# Redesigning a minibinder against a Fibrobacter XRE-family regulator

The target was an XRE-family helix-turn-helix DNA-binding transcriptional regulator from an unclassified Fibrobacter.

Target sequence: MNYKNEEVFNRAFRKLMLELRKNMLCSQTALSKCVGVTRQAISMMECGKRLPSLQGFCELAQGVGLTPAQLMNWLERICEVESNAARPDVRNINMALEYVRNAKESANSAKCV

Starting binder: MSLEEKYNKLFDKFLKIAEEQEKLMREGKDKKKQKELYKELEKIQKEQQKIMKEMKKEGLLDPIELIRLFVRGNGPQSEYLSAAKRYLENQ

Predicted structure:
Amino acid sequence: MNYKNEEVFNRAFRKLMLELRKNMLCSQTALSKCVGVTRQAISMMECGKRLPSLQGFCELAQGVGLTPAQLMNWLERICEVESNAARPDVRNINMALEYVRNAKESANSAKCV
Amino acid sequence: MSLEEKYNKLFDKFLKIAEEQEKLMREGKDKKKQKELYKELEKIQKEQQKIMKEMKKEGLLDPIELIRLFVRGNGPQSEYLSAAKRYLENQ
């Protein structure tokens, strides 16, 4: 992934925000309350008009029950998928599979803590 | 069986099928089966989403905490499906 590619990165972050809310089964207003931002800020991130600050990204993760590392790892997976659309590589499939394995282990550990 | 148990069993099934699909992709074998497994994985995730909606409707747990638990698992599954779809489209 080339992080200087603004188009790919912005598309990936929009997808992250949309997938996050889709899987929480909640409104923009409900997500905004979880995270501690305005509904308008959520809307702007979902339409690609806004990126959060580094601290804002960490707060977003914590507001939805993830560590900042978990949310960043998810963003990195989306970035890899979006950047590799024209050049399929089985290593990307293997990396995505490892992400699924690690998520299961993390969910079990969080439940115990 | 509880809804959470049903969800977790579907996650385990998803992982097992995804491992089979990745192996076929890595070995360059049986492209038809690779596509069939993709459709099974999509079906599993849709069933998990139905279970999440049912748990929320029944009010059995804190809705925000429940959603956070399932987002952790469902997000990675969605990214695997995206990667697999692009791989299949370009092979």
């Amino acid at each position: 992934m080339n992080y200087k590619n603004e188009e790919v990165f912005n598309r990936a972050f929009r997808k992250l925000m949309l997938e996050l809310r889709k899987n929480m089964l909640c409104s923009q207003t409900a997500l905004s309350k979880c995270v501690g931002v305005t509904r308008q800020a959520i809307s702007m991130m979902e339409c690609g008009k806004r990126l959060p600050s580094l601290q804002g990204f960490c707060e977003l993760a914590q507001g939805v029950g993830l560590t900042p590392a978990q949310l960043m790892n998810w963003l990195e997976r989306i970035c890899e998928v979006e950047s590799n659309a024209a050049r399929p590589d089985v290593r990307n499939i293997n990396m995505a599979l490892e992400y699924v394995r690690n998520a299961k282990e993390s969910a079990n550990s969080a439940k115990c803590v | 069986m509880s809804l959470e148990e049903k969800y977790n069993k579907l996650f385990d099934k998803f992982l097992k099928i995804a491992e089979e699909q990745e192996k076929l992709m890595r070995e360059g074998k049986d492209k038809k089966k690779q596509k069939e497994l993709y459709k099974e994985l999509e079906k599993i995730q849709k069933e998990q989403q139905k279970i999440m909606k049912e748990m929320k409707k029944e009010g059995l747990l804190d809705p925000i905490e429940l959603i956070r638990l399932f987002v952790r698992g469902n997000g990675p599954q969605s990214e695997y499906l995206s990667a697999a779809k692009r791989y299949l489209e370009n092979q």

All structures and outcomes here are computed predictions, plausible but untested by experiment.

## 1. N8D

N8, in the binder's first helix, made no consistent contact with the target. Changing it to aspartate left predicted binding about the same, and the starting design remained the parent. D8 found no partner either, which probably explains why the added charge mattered so little.

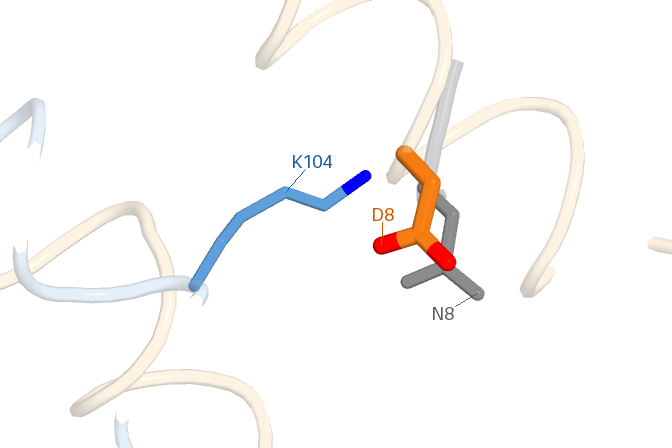
N8D near target K104, with the old side chain in gray, the new one in orange and target residues in blue. Each close-up shows one of several predicted models, with close polar atoms joined by dashes; only those that persist from model to model count as bonds in the text.

## 2. E22F

Farther along helix 1, E22 lay against target I93 and L97. The mutant was neither a better nor a poorer predicted binder and was set aside. The ring reached target V90 and N94 as well, but covering more of this largely hydrophobic patch brought no clear benefit in this parent.

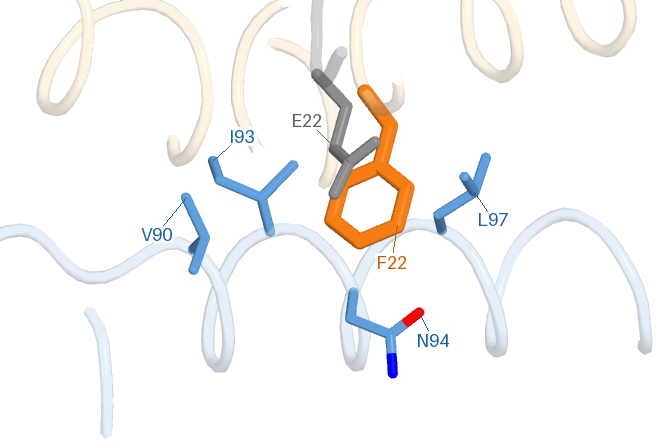
E22F with target V90, I93, N94 and L97.

## 3. S78D/A83G

In helix 3, S78 grazed target E19, and A83 brushed target V81, I93 and A96. The pair of mutations gave a poorer predicted binder. It could not be placed reliably on the target, so there were no new contacts to interpret. Aspartate may have repelled target E19, or glycine may have loosened the helix.

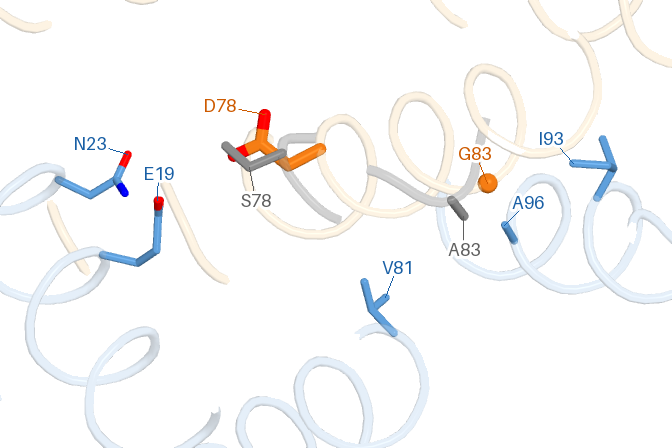
S78D/A83G with target E19, N23, V81, I93 and A96.

## 4. E22F/R68Q/N74L

Here E22F was joined by two mutations in helix 3, where R68 touched target G65 and N74 touched target N23. Predicted binding was comparable, so the parent stayed. F22 covered the same patch as before, Q68 hydrogen-bonded to the backbone of target G65, and L74 had no lasting contact. Small gains and losses may have cancelled.

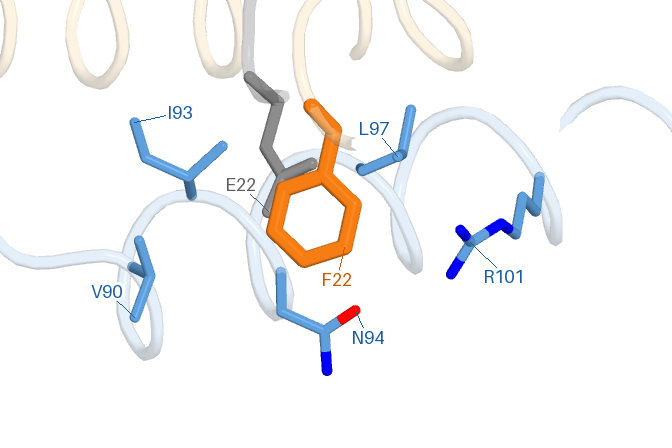
E22F with target V90, I93, N94, L97 and R101.

## 5. L66S/G75E/E79F

All three sites were in helix 3. L66 had no regular partner, G75 just reached target W74, and E79 formed a salt bridge with target K15 while resting on I78 and Y99. This design was a better predicted binder and became the parent.

S66 hydrogen-bonded to the backbone of target N23. E75 lay against target W74 and Y99, hydrogen-bonding to the tyrosine. F79 gave up the salt bridge and settled among target R77, E80, V81, A96 and Y99. Burying a ring and adding hydrogen bonds could both have helped, though this design alone could not apportion the credit.

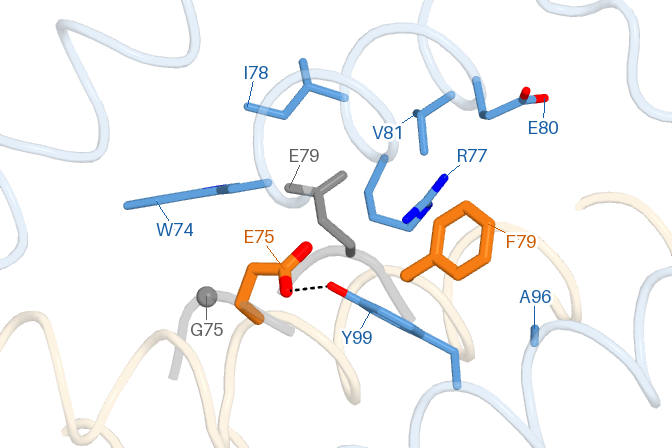
E79F and G75E with target W74, R77, V81, A96 and Y99.

## 6. M25I/R72M/A84V

M25 in helix 1 rested on target I93. In helix 3, R72 skimmed target A103 and A107, and A84 skimmed I93. The combination was a poorer predicted binder than the new parent. I25 and V84 both met target I93, and M72 met S106 and A107, so the new contacts offered no clear explanation. Two β-branched residues, which suit helices less well, may have carried a cost.

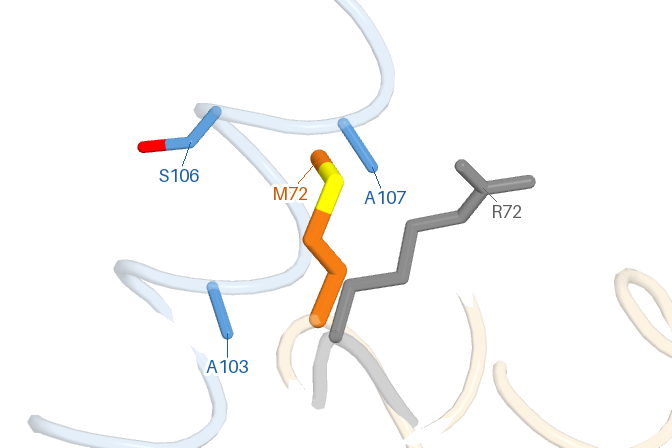
R72M with target A103, S106 and A107.

## 7. E22F

In the current parent, E22 touched target I93 and L97 and hydrogen-bonded to N94. This time phenylalanine made a better predicted binder, and it was carried forward. The ring spanned target V90, I93, N94 and L97, a surface that plausibly suits it more than a carboxylate. These were the same contacts as in designs 2 and 4, however, so they did not explain why the benefit appeared only in this background.

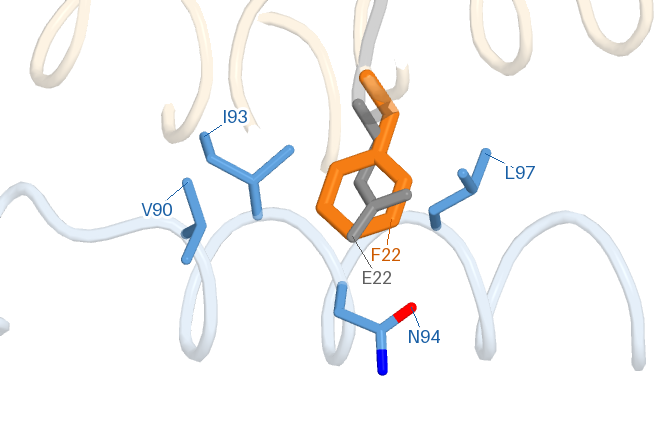
E22F beside target V90, I93, N94 and L97.

## 8. E19M

The binder's E19, one turn from F22, leaned on target L97 and formed a salt bridge with R101. With methionine there, the design was a poorer predicted binder. M19 still touched the leucine but could not pair with the arginine, which was the likely cost.

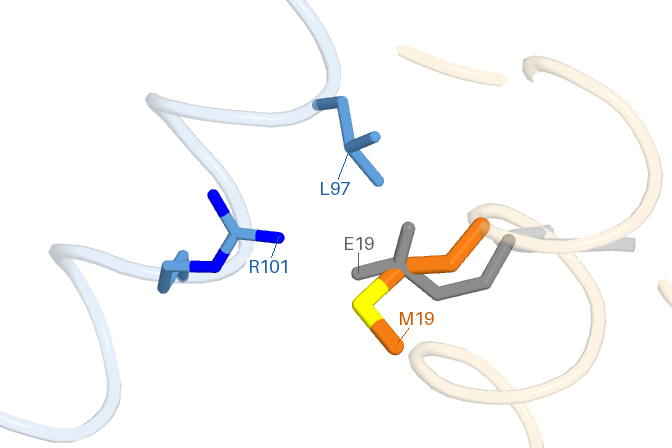
E19M with target L97 and R101.

## 9. I67W

Early in helix 3, I67 sat among target L20, N23, M24 and W74. Tryptophan produced a far poorer predicted binder. It reached target V64 and L66 as well, but the binder's R68 lost its hydrogen bond to the backbone of target G65, and binder V71 came away from target W74. The indole was probably too bulky to fit without displacing its neighbors.

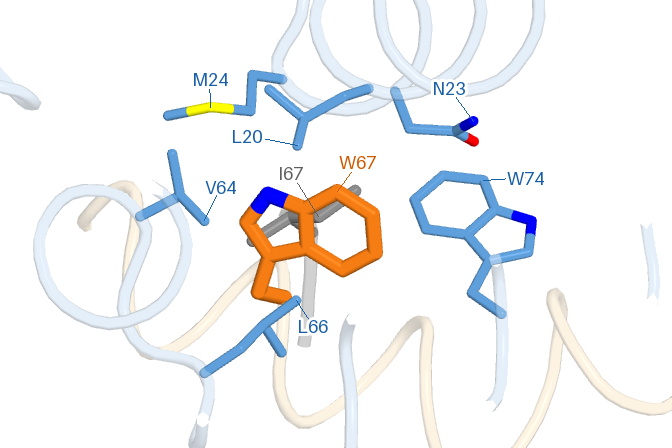
I67W with target L20, N23, M24, V64, L66 and W74.

## 10. L15K/F22E/F79L

L15 in helix 1 touched target V100, R101 and K104, F22 covered the patch around target I93, and F79 contacted target R77, V81, A96 and Y99. The result was a poorer predicted binder. K15 brought a positive charge beside target R101, E22 lost target V90 and N94, and L79 exchanged target A96 for I78. Any of the three could have contributed.

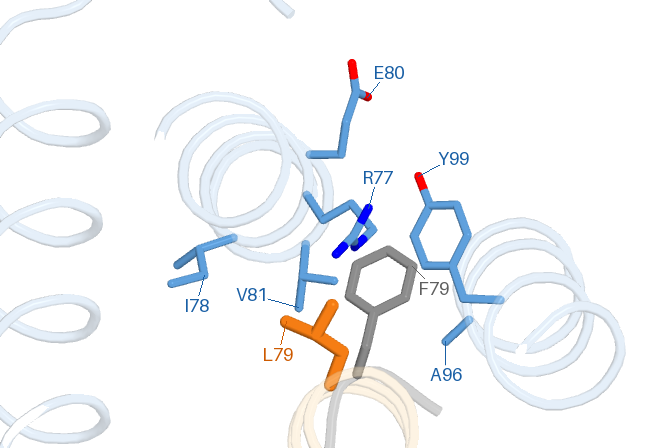
F79L with target R77, I78, V81, A96 and Y99.

## 11. D12W/Y80M

D12 in helix 1 formed a salt bridge with target K104, while Y80 in helix 3 lay across target I93, A96 and L97. Replacing both made the design a poorer predicted binder. The binder shifted on the target, with W12 against target A103, K104 and A107, and M80 against A96 and Y99. The charge pair, the tyrosine ring or both may have held the parent in register.

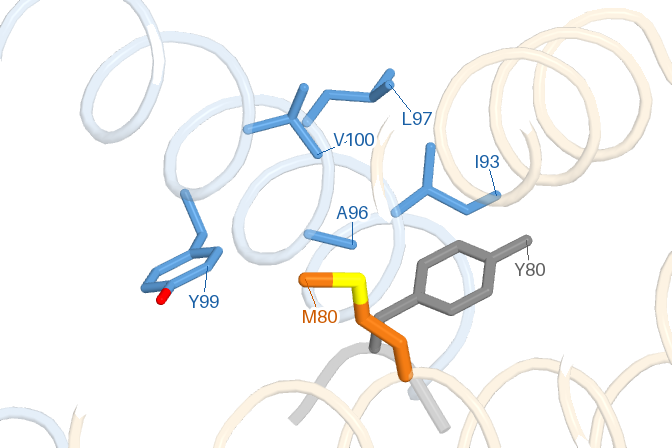
Y80M with target I93, A96, L97, Y99 and V100.

## 12. P76Y

P76 in helix 3 nestled against target Y99, V100 and A103. The tyrosine mutant was a much poorer predicted binder. Y76 kept those partners and added target R77, but the neighboring binder residue E75 lost both its packing and its hydrogen bond with target Y99. A large ring seems to have crowded a site suited to a compact residue.

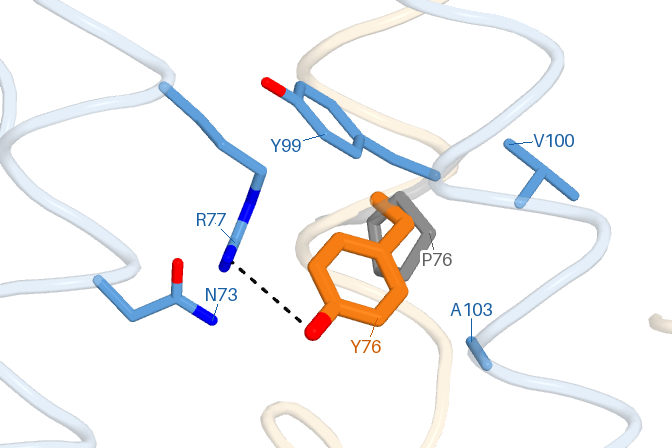
P76Y with target R77, Y99, V100 and A103.

## 13. F79L

This design changed only F79, the ring lying among target R77, V81, A96 and Y99. It came out a poorer predicted binder. Leucine again traded target A96 for I78, and farther away the binder's S66 and I67 lost their hold on target N23. The flat, larger ring probably filled the site more fully, consistent with a contribution from F79 in design 5.

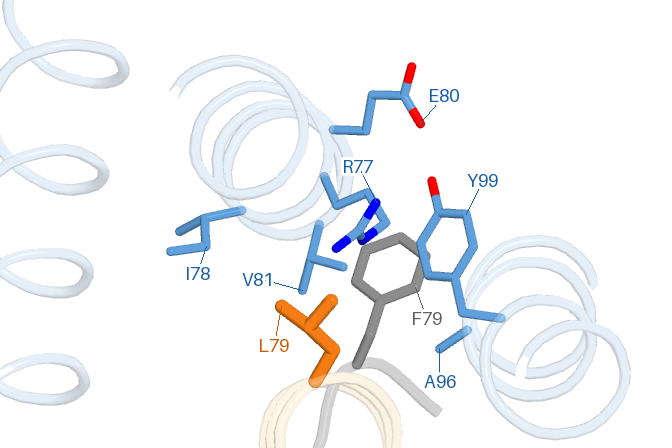
F79L among target R77, I78, V81, A96 and Y99.

## 14. I67L/A83I

At separate sites on helix 3, I67 contacted target L20, N23, M24 and W74, while A83 only grazed target N92, I93 and A96. The double mutant proved a better predicted binder and took over as the parent.

L67 left target N23 and gained V64 and L66. Tryptophan had reached these too, but with leucine the binder's R68 kept its hydrogen bond. I83 made full contact with the three residues that alanine had merely approached. Both changes plausibly improved the hydrophobic fit, though neither was tested alone.

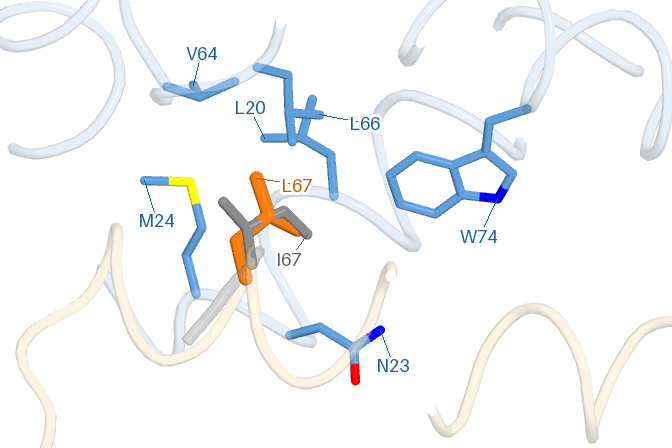
I67L with target L20, N23, M24, V64, L66 and W74.

## 15. F70Q

F70 in helix 3 rested against target N23 and W74. Glutamine left the design a far poorer predicted binder. Q70 kept only the asparagine contact, and the salt bridge that binder E75 made with target R77 in the parent also disappeared. A flexible amide was probably no substitute for aromatic packing against the tryptophan.

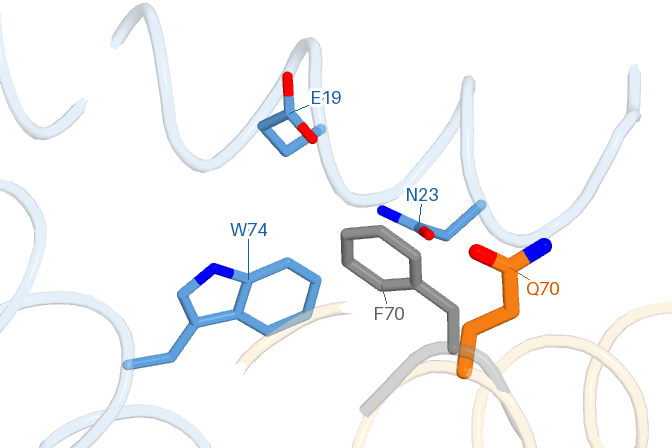
F70Q with target E19, N23 and W74.

## 16. P76A/F79L/I83K

These residues occupied successive turns of helix 3. P76 met target Y99, V100 and A103; F79 met target R77, V81, A96 and Y99; and I83 met target N92, I93 and A96. This was a poorer predicted binder by a wide margin. A76 lost target A103, L79 lost target V81 and A96, and K83 left its patch for target P88. Thinning the whole hydrophobic stripe was the likely cause.

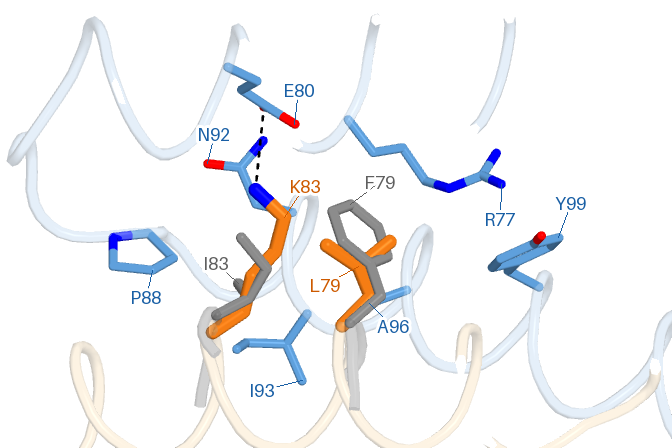
I83K and F79L with target R77, P88, N92, I93, A96 and Y99.

## 17. D12K/R72V/E75R

D12 paired with target K104, and R72 brushed target A103. E75 paired with target R77 while lying against W74 and Y99. Together the mutations gave a much poorer predicted binder. K12 only skimmed target A107 and N108, V72 had no stable partner, and R75 kept just the hydrogen bond to target Y99. The two charge reversals, each removing a salt bridge, were the likeliest causes.

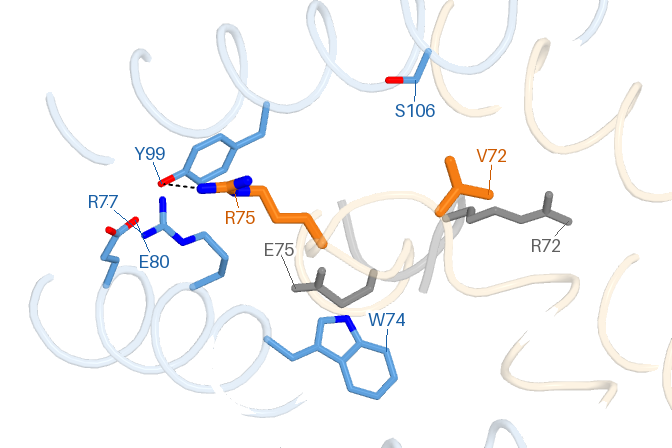
E75R and R72V with target W74, R77, E80, Y99 and S106.

## What this target wants from a binder

The best overall was design 14, a far better predicted binder than the start, carrying E22F/L66S/I67L/G75E/E79F/A83I.

Final binder: MSLEEKYNKLFDKFLKIAEEQFKLMREGKDKKKQKELYKELEKIQKEQQKIMKEMKKEGLLDPIESLRLFVRGNEPQSFYLSIAKRYLENQ

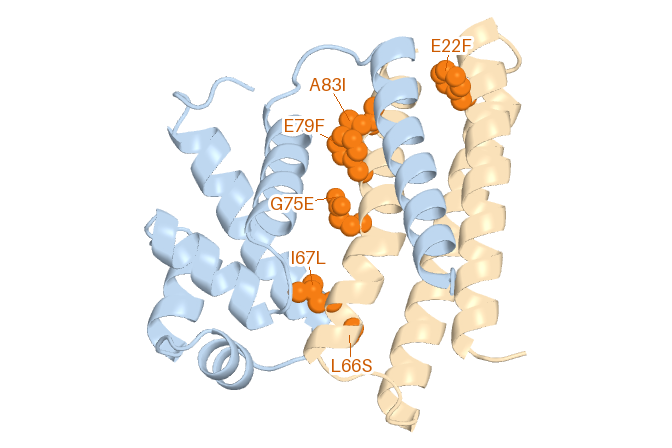
The final complex, with the target in pale blue, the binder in pale orange and side chains that differ from the start as orange spheres.

The predictions favored a closely fitted hydrophobic face on binder helix 3. Single mutations supported aromatic rings at 70, against target W74, and at 79, among target V81, A96 and Y99, along with a compact proline at 76. Medium-sized aliphatic residues at 67 and 83, tyrosine at 80 and a hydrogen-bonding serine at 66 were supported only in combinations. On helix 1, phenylalanine at 22 helped once L66S/G75E/E79F was in place.

Around that face, the predictions favored acidic binder residues at 12, 19 and 75, opposite target K104, R101 and R77 respectively, with the cleanest evidence at 19. They disfavored removing or reversing those charges, putting polar or smaller residues at the aromatic sites, and forcing large rings into 67 or 76, where extra contacts came at the expense of neighboring interactions.